# Tuning a minibinder against a PEP-utilising enzyme mobile domain

The target is a PEP-utilising enzyme mobile domain-containing protein from the Parcubacteria group.

Target sequence: MGIGVTPFITKGRVVVVLDPHNTQAIANLKPGSVLITKTTDPTWAPIITAVGGKGALVTEIGGPLAHGAIVARDLGIACVQNVPGVTKRFKTGDLIEVDGKNGAVTLIKEAEQTPN

Starting minibinder, 87 residues: GRIASESEFIKRWAKELLKRFKKLGRPYDPKNKEDRKDVLRIWNRVISEYRKQGIEVKGSDYSDKTILKMAGIALIVLPKNYPWLNQ

Predicted complex (target, then binder):
């Protein structure tokens, strides 16, 4: 359980991005992706924007006033902050549900060999 | 008198950056001083255009260093996910 930030619930494919300058990691982002990272700062705004209006944001560290939470509200996307260990619980390609209202992040289907 | 969201502003700014470097015929080079000046000039120009319309922009207080870091990331990730920015 984490801190629910926005009143939206969405399902999407996880993209784990630990370093905003890792071009290989950010290349996996698509509109509708669930971005999972440790923390955010203003340089993350373009990356969060890239998930689009049907995406989501989940962080290990952050509160309801963190910069990533502010951008998620601007986009109108599901956002859960402060989920310990979330970057290790899920991997790129997992299908998960992000419940921004209740602060819940749930695995739907584990990633297979070939990401969609 | 409205407020532009940060994500909306970043998309508008990224579009103008893409137009500039397309005109130059080469990608943004963060090691090139004139390219860095272009990034900052375009940031301030887009803010001015919003202000002429009575629209405030969140994030106008970011340092030049932060803006330059954002540009490098934005030009990689946003055109892929918002292809119309290249038009």
């Amino acid at each position: 359980m984490g801190i629910g930030v926005t009143p939206f619930i969405t399902k999407g494919r996880v993209v784990v991005v630990l370093d905003p300058h890792n071009t290989q990691a950010i290349a996996n982002l698509k509109p509708g992706s669930v971005l999972i990272t440790k923390t955010t700062d203003p340089t993350w705004a373009p990356i969060i924007t890239a998930v689009g209006g049907k995406g989501a944001l989940v962080t290990e560290i952050g509160g309801p006033l963190a910069h990533g939470a502010i951008v998620a509200r601007d986009l109108g996307i599901a956002c859960v902050q402060n989920v310990p260990g979330v970057t290790k619980r899920f991997k790129t390609g997992d299908l998960i549900e992000v419940d921004g209202k209740n602060g819940a992040v749930t695995l739907i289907k584990e990633a297979e060999q070939t990401p969609n | 008198g409205r407020i532009a969201s940060e994500s909306e502003f970043i998309k508008r700014w990224a579009k103008e950056l893409l137009k500039r470097f397309k005109k130059l015929g080469r990608p943004y080079d963060p090691k090139n001083k004139e390219d860095r000046k272009d990034v900052l000039r375009i940031w301030n120009r887009v803010i001015s255009e919003y202000r002429k319309q009575g629209i405030e922009v969140k994030g106008s207080d970011y340092s030049d260093k932060t803006i330059l870091k954002m540009a490098g990331i934005a030009l990689i990730v946003l055109p892929k996910n918002y292809p119309w920015l290249n038009q």

The site is largely helical and nonpolar. Binder helix 3 lies across target Ile26, Thr43, Pro46, Ile47, Thr49 and Ala50. Helix 1 and the loop before it meet target Ala45, Pro46 and Thr49 and reach His67, Asp74 and Leu75.

All structures here are predicted, and all effects are computed from their interfaces rather than measured. Each trial mutates the reference, the best binder so far, and is compared with it.

Trial 1. V77L is predicted to weaken binding. In helix 3, Val77 touches target Ile26, Pro46 and Ala50. Leucine trades Pro46 for Ile47, and neighbouring binder Ile76 loses target Ile26. Both side chains are nonpolar, so shape is the likely problem. The starting design remains the reference.

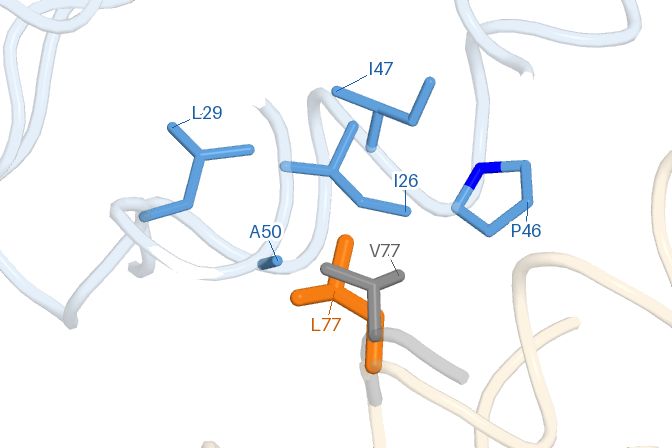
V77L, with the old side chain gray, the new one orange, and target residues including Ile26, Pro46, Ile47 and Ala50 blue. In every panel, a dashed line is a polar contact in that particular model; the text counts only contacts that most of the models share.

Trial 2. With S5G and I76F, predicted binding is improved. Glycine, in the loop before helix 1, gives up most of serine's contact with target Asp74. In helix 3, Phe76 keeps target Ile26 and adds Thr23. The broader ring plausibly covers more surface, though the two effects are not separated. Both mutations enter the reference.

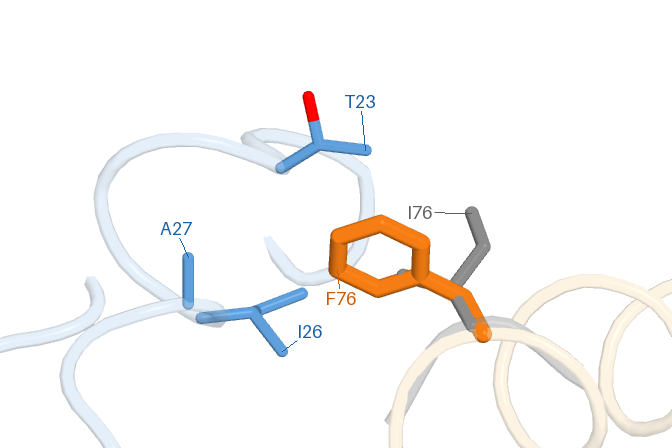
I76F beside target Thr23, Ile26 and Ala27.

Trial 3. V77I is predicted to strengthen binding. Ile77 keeps target Ile26 and Ala50 but leaves Pro46. Binder Phe76 gains target Ala27, and binder Asn81 hydrogen-bonds to the backbone of target Leu29, although binder Glu6 loses a backbone hydrogen bond to target Asp74. Unlike leucine, isoleucine adds a carbon while keeping valine's branch near the backbone, which may seat the helix better. V77I is carried forward.

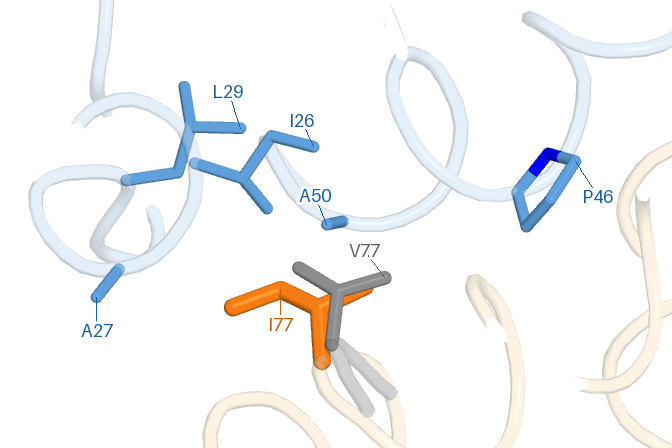
V77I among target Ile26, Ala27, Leu29, Pro46 and Ala50.

Trial 4. E8Y with I77W greatly reduces predicted binding. In the reference, Glu8 of helix 1 only grazes target Asp74, while Ile77 sits against target Ile26 and Ala50. The variant cannot be placed reliably, so its contacts are unknown. Tryptophan may be too bulky here, but E8Y could also contribute. Neither is kept.

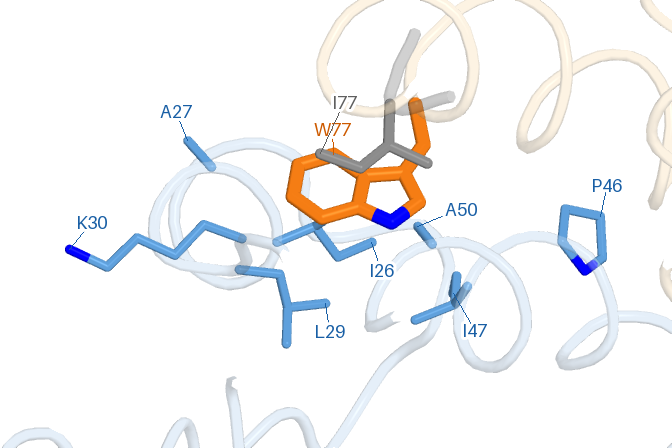
I77W with surrounding target residues, including Ile26, Pro46 and Ala50.

Trial 5. G5K leaves predicted binding essentially unchanged. Lysine rests against target Asp74, which glycine hardly reaches, but forms no salt bridge despite its opposite charge. Binder Glu6 regains its backbone hydrogen bond to Asp74 and loses contact with target Ala45. These shifts may offset each other, and Gly5 stays.

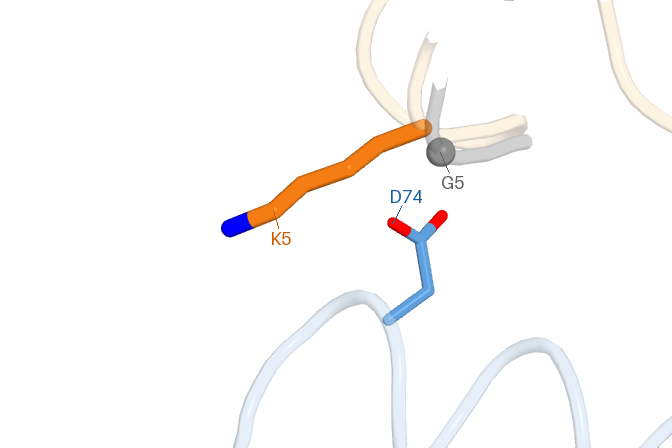
G5K beside target Asp74.

Trial 6. The K11L variant is predicted to bind more tightly. Both side chains meet target Thr49 from helix 1, and the backbone of binder Glu6 recovers its hydrogen bond to target Asp74. That bond also returns with G5K, without a net gain, so a likelier explanation is that leucine covers threonine's methyl group without bringing a charge to the interface. Leu11 joins the reference.

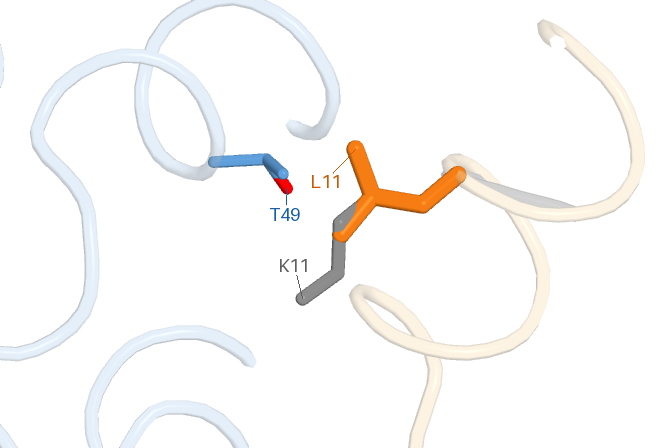
K11L beside target Thr49.

Trial 7. With S7A and M70F, predicted binding is weaker. In helix 1, Ala7 keeps serine's contacts with target Thr49 and Leu75. In helix 3, Phe70 extends methionine's contact with target Pro46 to Pro42 and Thr43, but binder Lys69 and Ala74 lose Thr43 and Pro46, respectively. The rigid ring may gain its contacts by holding its neighbours away. The pair is discarded.

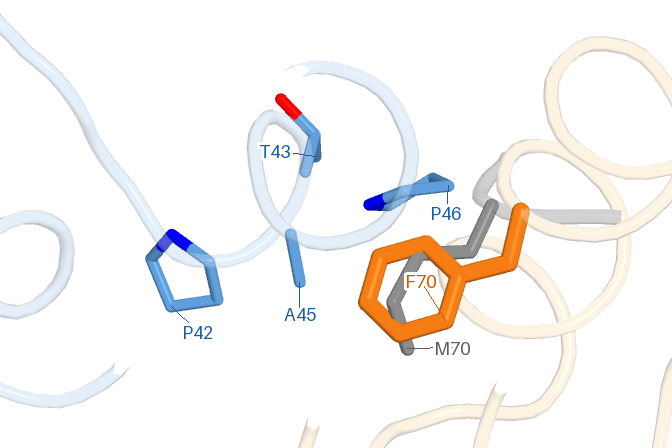
M70F with target Pro42, Thr43, Ala45 and Pro46.

Trial 8. L75I and F76V together are predicted to weaken binding. Binder position 75, in helix 3, makes no lasting target contact with either side chain. Phe76 covers target Thr23, Ile26 and Ala27, whereas valine holds none of them. Binder Lys80 gains a hydrogen bond to the Ala27 backbone and binder Asn81 settles against target Ala50, but these do not compensate. Losing the ring probably matters, although L75I could disturb the binder's own packing. The reference stands.

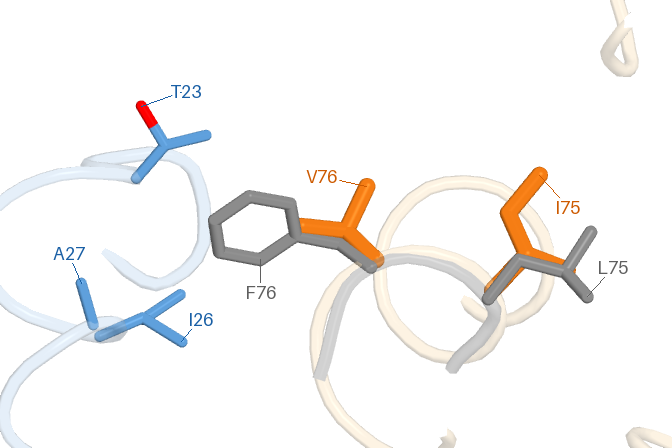
F76V and L75I with target Thr23, Ile26 and Ala27.

Trial 9. Combining I73Y and L78V in helix 3 makes predicted binding much weaker. Tyr73 keeps isoleucine's contacts with target Pro46 and Ile47 and adds Pro20 and Thr43. Binder Met70 and Asn81 also gain packing against target Pro42 and Ala50, respectively. However, Leu78 spans target Pro46, Thr49 and Ala50, while valine only brushes Pro46. A gap at this central position, crowding by tyrosine, or both could explain the loss. Both mutations are dropped.

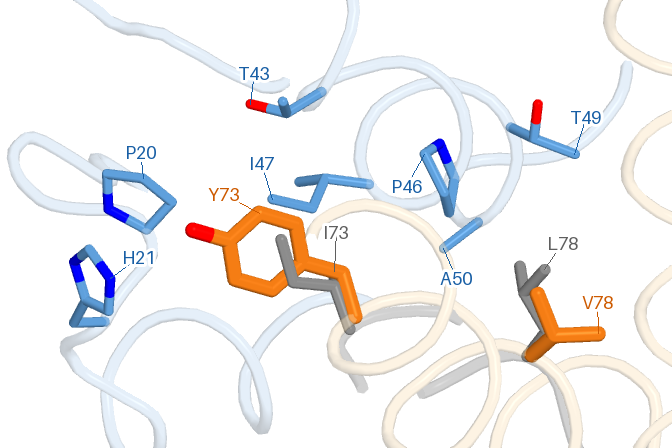
I73Y and L78V with target residues including Pro20, Thr43, Pro46, Ile47, Thr49 and Ala50.

Trial 10. After K58H, predicted binding is about the same. This binder loop position loses a salt bridge to target Asp74, and histidine only skims target Ile70. Exposed charge pairs often contribute little because water competes for both partners, which may apply here. Lys58 is retained.

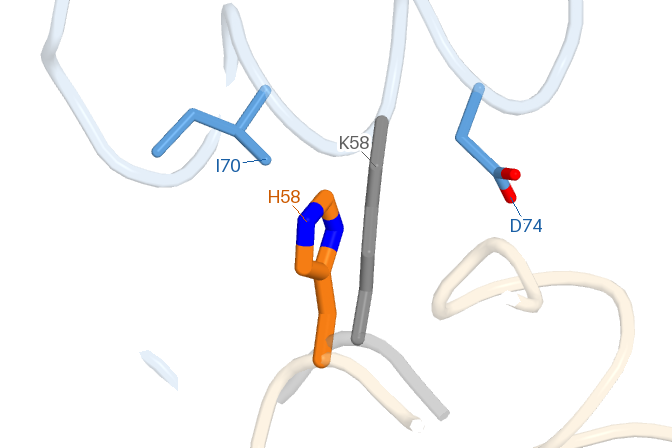
K58H with target Ile70 and Asp74.

Trial 11. S7A alone has no clear effect on predicted binding. Alanine touches target Thr49 and Leu75 as serine does, and binder Thr66 picks up target Pro42. The serine hydroxyl appears dispensable, which points to M70F as the likely cause of the loss in trial 7. The reference keeps Ser7.

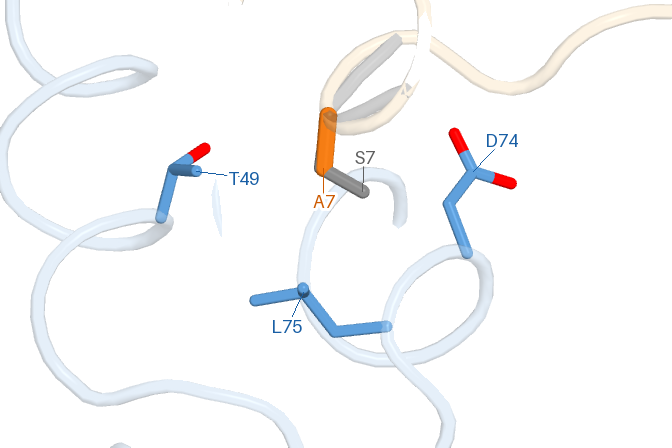
S7A with target Thr49, Asp74 and Leu75.

Trial 12. The I77Y variant is predicted to bind far more weakly. Isoleucine bridges target Ile26 and Ala50, but tyrosine holds only Ile26, and binder Phe76 loses target Ala27. New contacts from binder Ile73 to target His21 and from binder Asn81 to target Ala50 do not rescue it. The ring probably cannot fit where isoleucine sits, and the mutation is rejected.

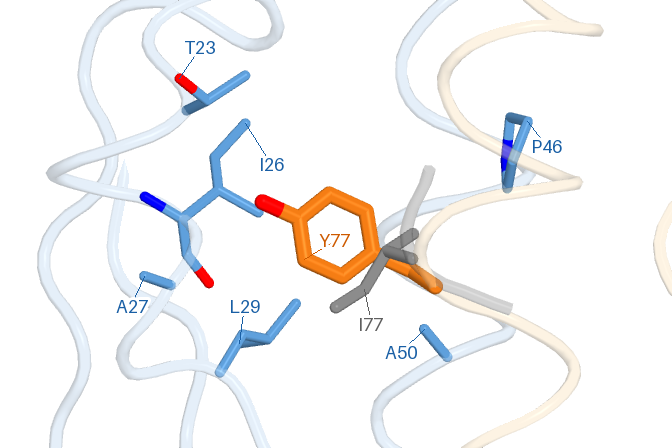
I77Y with target residues including Ile26, Ala27 and Ala50.

Trial 13. With Y62I, predicted binding is effectively unchanged. Either side chain reaches from this binder loop to target Pro42, suggesting that a nonpolar surface suffices and the aromatic ring is optional. Tyr62 remains.

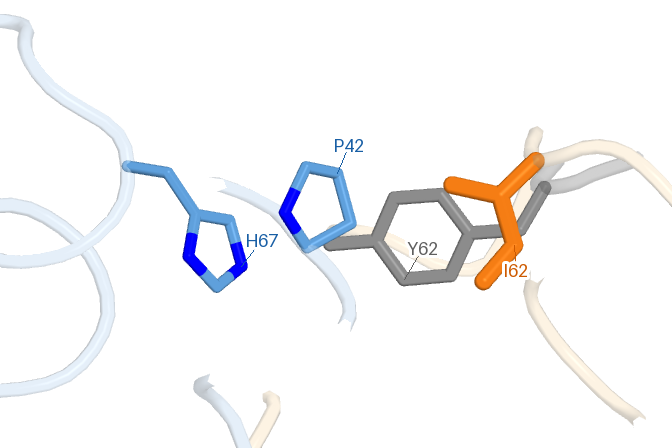
Y62I with target Pro42 and His67.

Trial 14. I77F sharply reduces predicted binding. Where isoleucine fits against target Ile26 and Ala50, phenylalanine yields no dependable model of the complex. It lacks tyrosine's hydroxyl and still fares poorly, so ring bulk seems a better explanation than polarity. Ile77 stays.

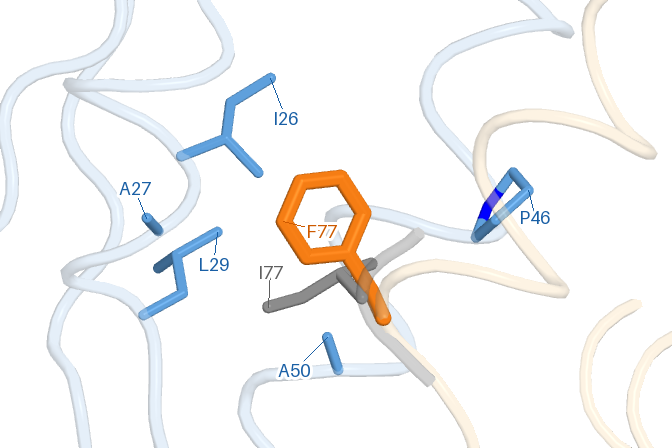
I77F among target Ile26, Ala27, Leu29, Pro46 and Ala50.

Trial 15. Y62Q with I77P is predicted to weaken binding severely. In the reference, Tyr62 meets target Pro42 and Ile77 meets target Ile26 and Ala50, but the variant's placement is too uncertain to assign contacts. Proline lacks the backbone NH used in helical hydrogen bonds and may distort helix 3. A cost from the polar glutamine cannot be excluded. Neither mutation is adopted.

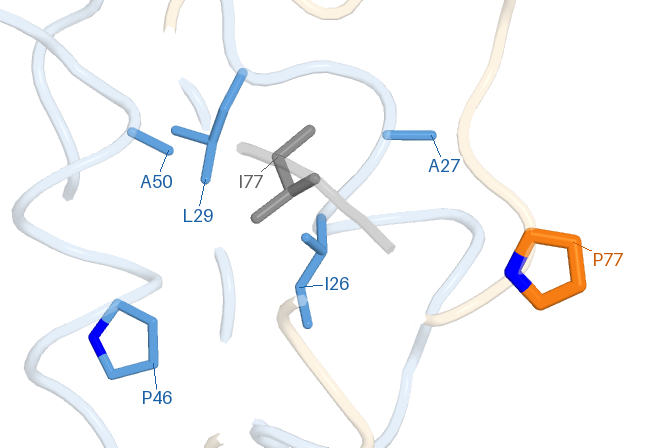
I77P laid onto the reference's pose, with target Ile26, Ala27, Leu29, Pro46 and Ala50.

Trial 16. K69Q leaves predicted binding much as it is. Lysine and glutamine both lean from helix 3 onto target Thr43, so this contact seems not to need a positive charge. Lys69 is kept.

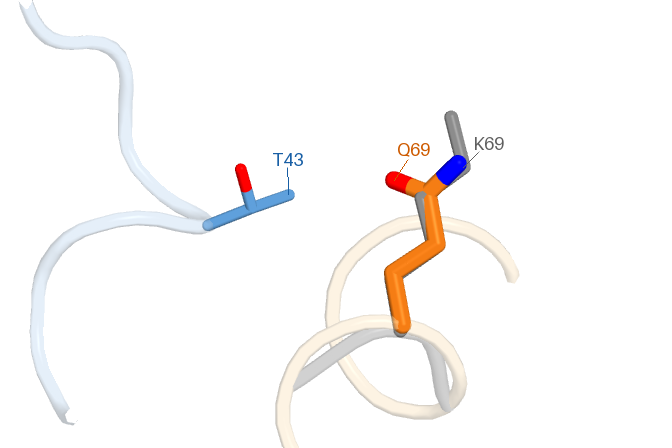
K69Q beside target Thr43.

The best design is the reference established in trial 6. It carries S5G, K11L, I76F and V77I, has a confidently modelled interface, and is predicted to bind far more tightly than the start.

Final sequence: GRIAGESEFILRWAKELLKRFKKLGRPYDPKNKEDRKDVLRIWNRVISEYRKQGIEVKGSDYSDKTILKMAGIALFILPKNYPWLNQ

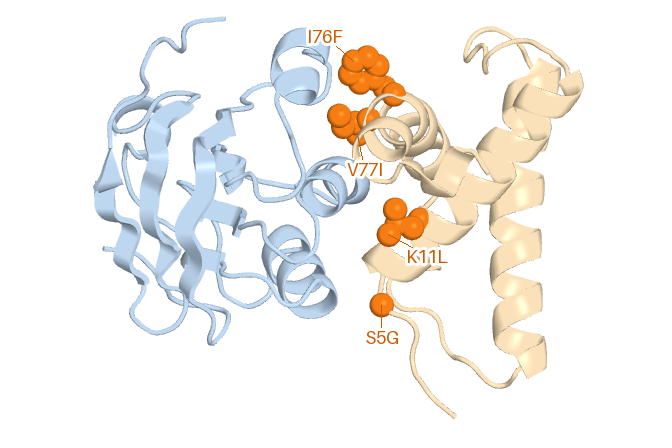
The final complex, with the target pale blue, the binder pale orange, and side chains that differ from the start as orange spheres.

For this target, the predictions favor closely fitted nonpolar side chains over its Ile26, Pro46, Thr49 and Ala50. Binder helix 3 supplies most of them. Position 77 does best with isoleucine, ahead of valine and then leucine, while position 76 appears to benefit from phenylalanine. Binder Met70, Ile73, Ala74 and Leu78 surround target Pro46. From helix 1, Ile10 joins that cluster, and leucine is favored over lysine at position 11, against target Thr49. Binder Asn81 and Tyr82 add hydrogen bonds to the target backbone, though neither is tested by mutation.

Binder positions 5, 7, 58, 62 and 69 tolerate the single substitutions tried, with no clear gain. The predictions argue against aromatic rings at 77, and probably against proline there and phenylalanine at 70. Shortening 76 or 78 and enlarging 73 also look unfavorable, though that evidence comes only from paired mutations. Extra contacts are a poor guide when they come at the expense of the existing packing along helix 3.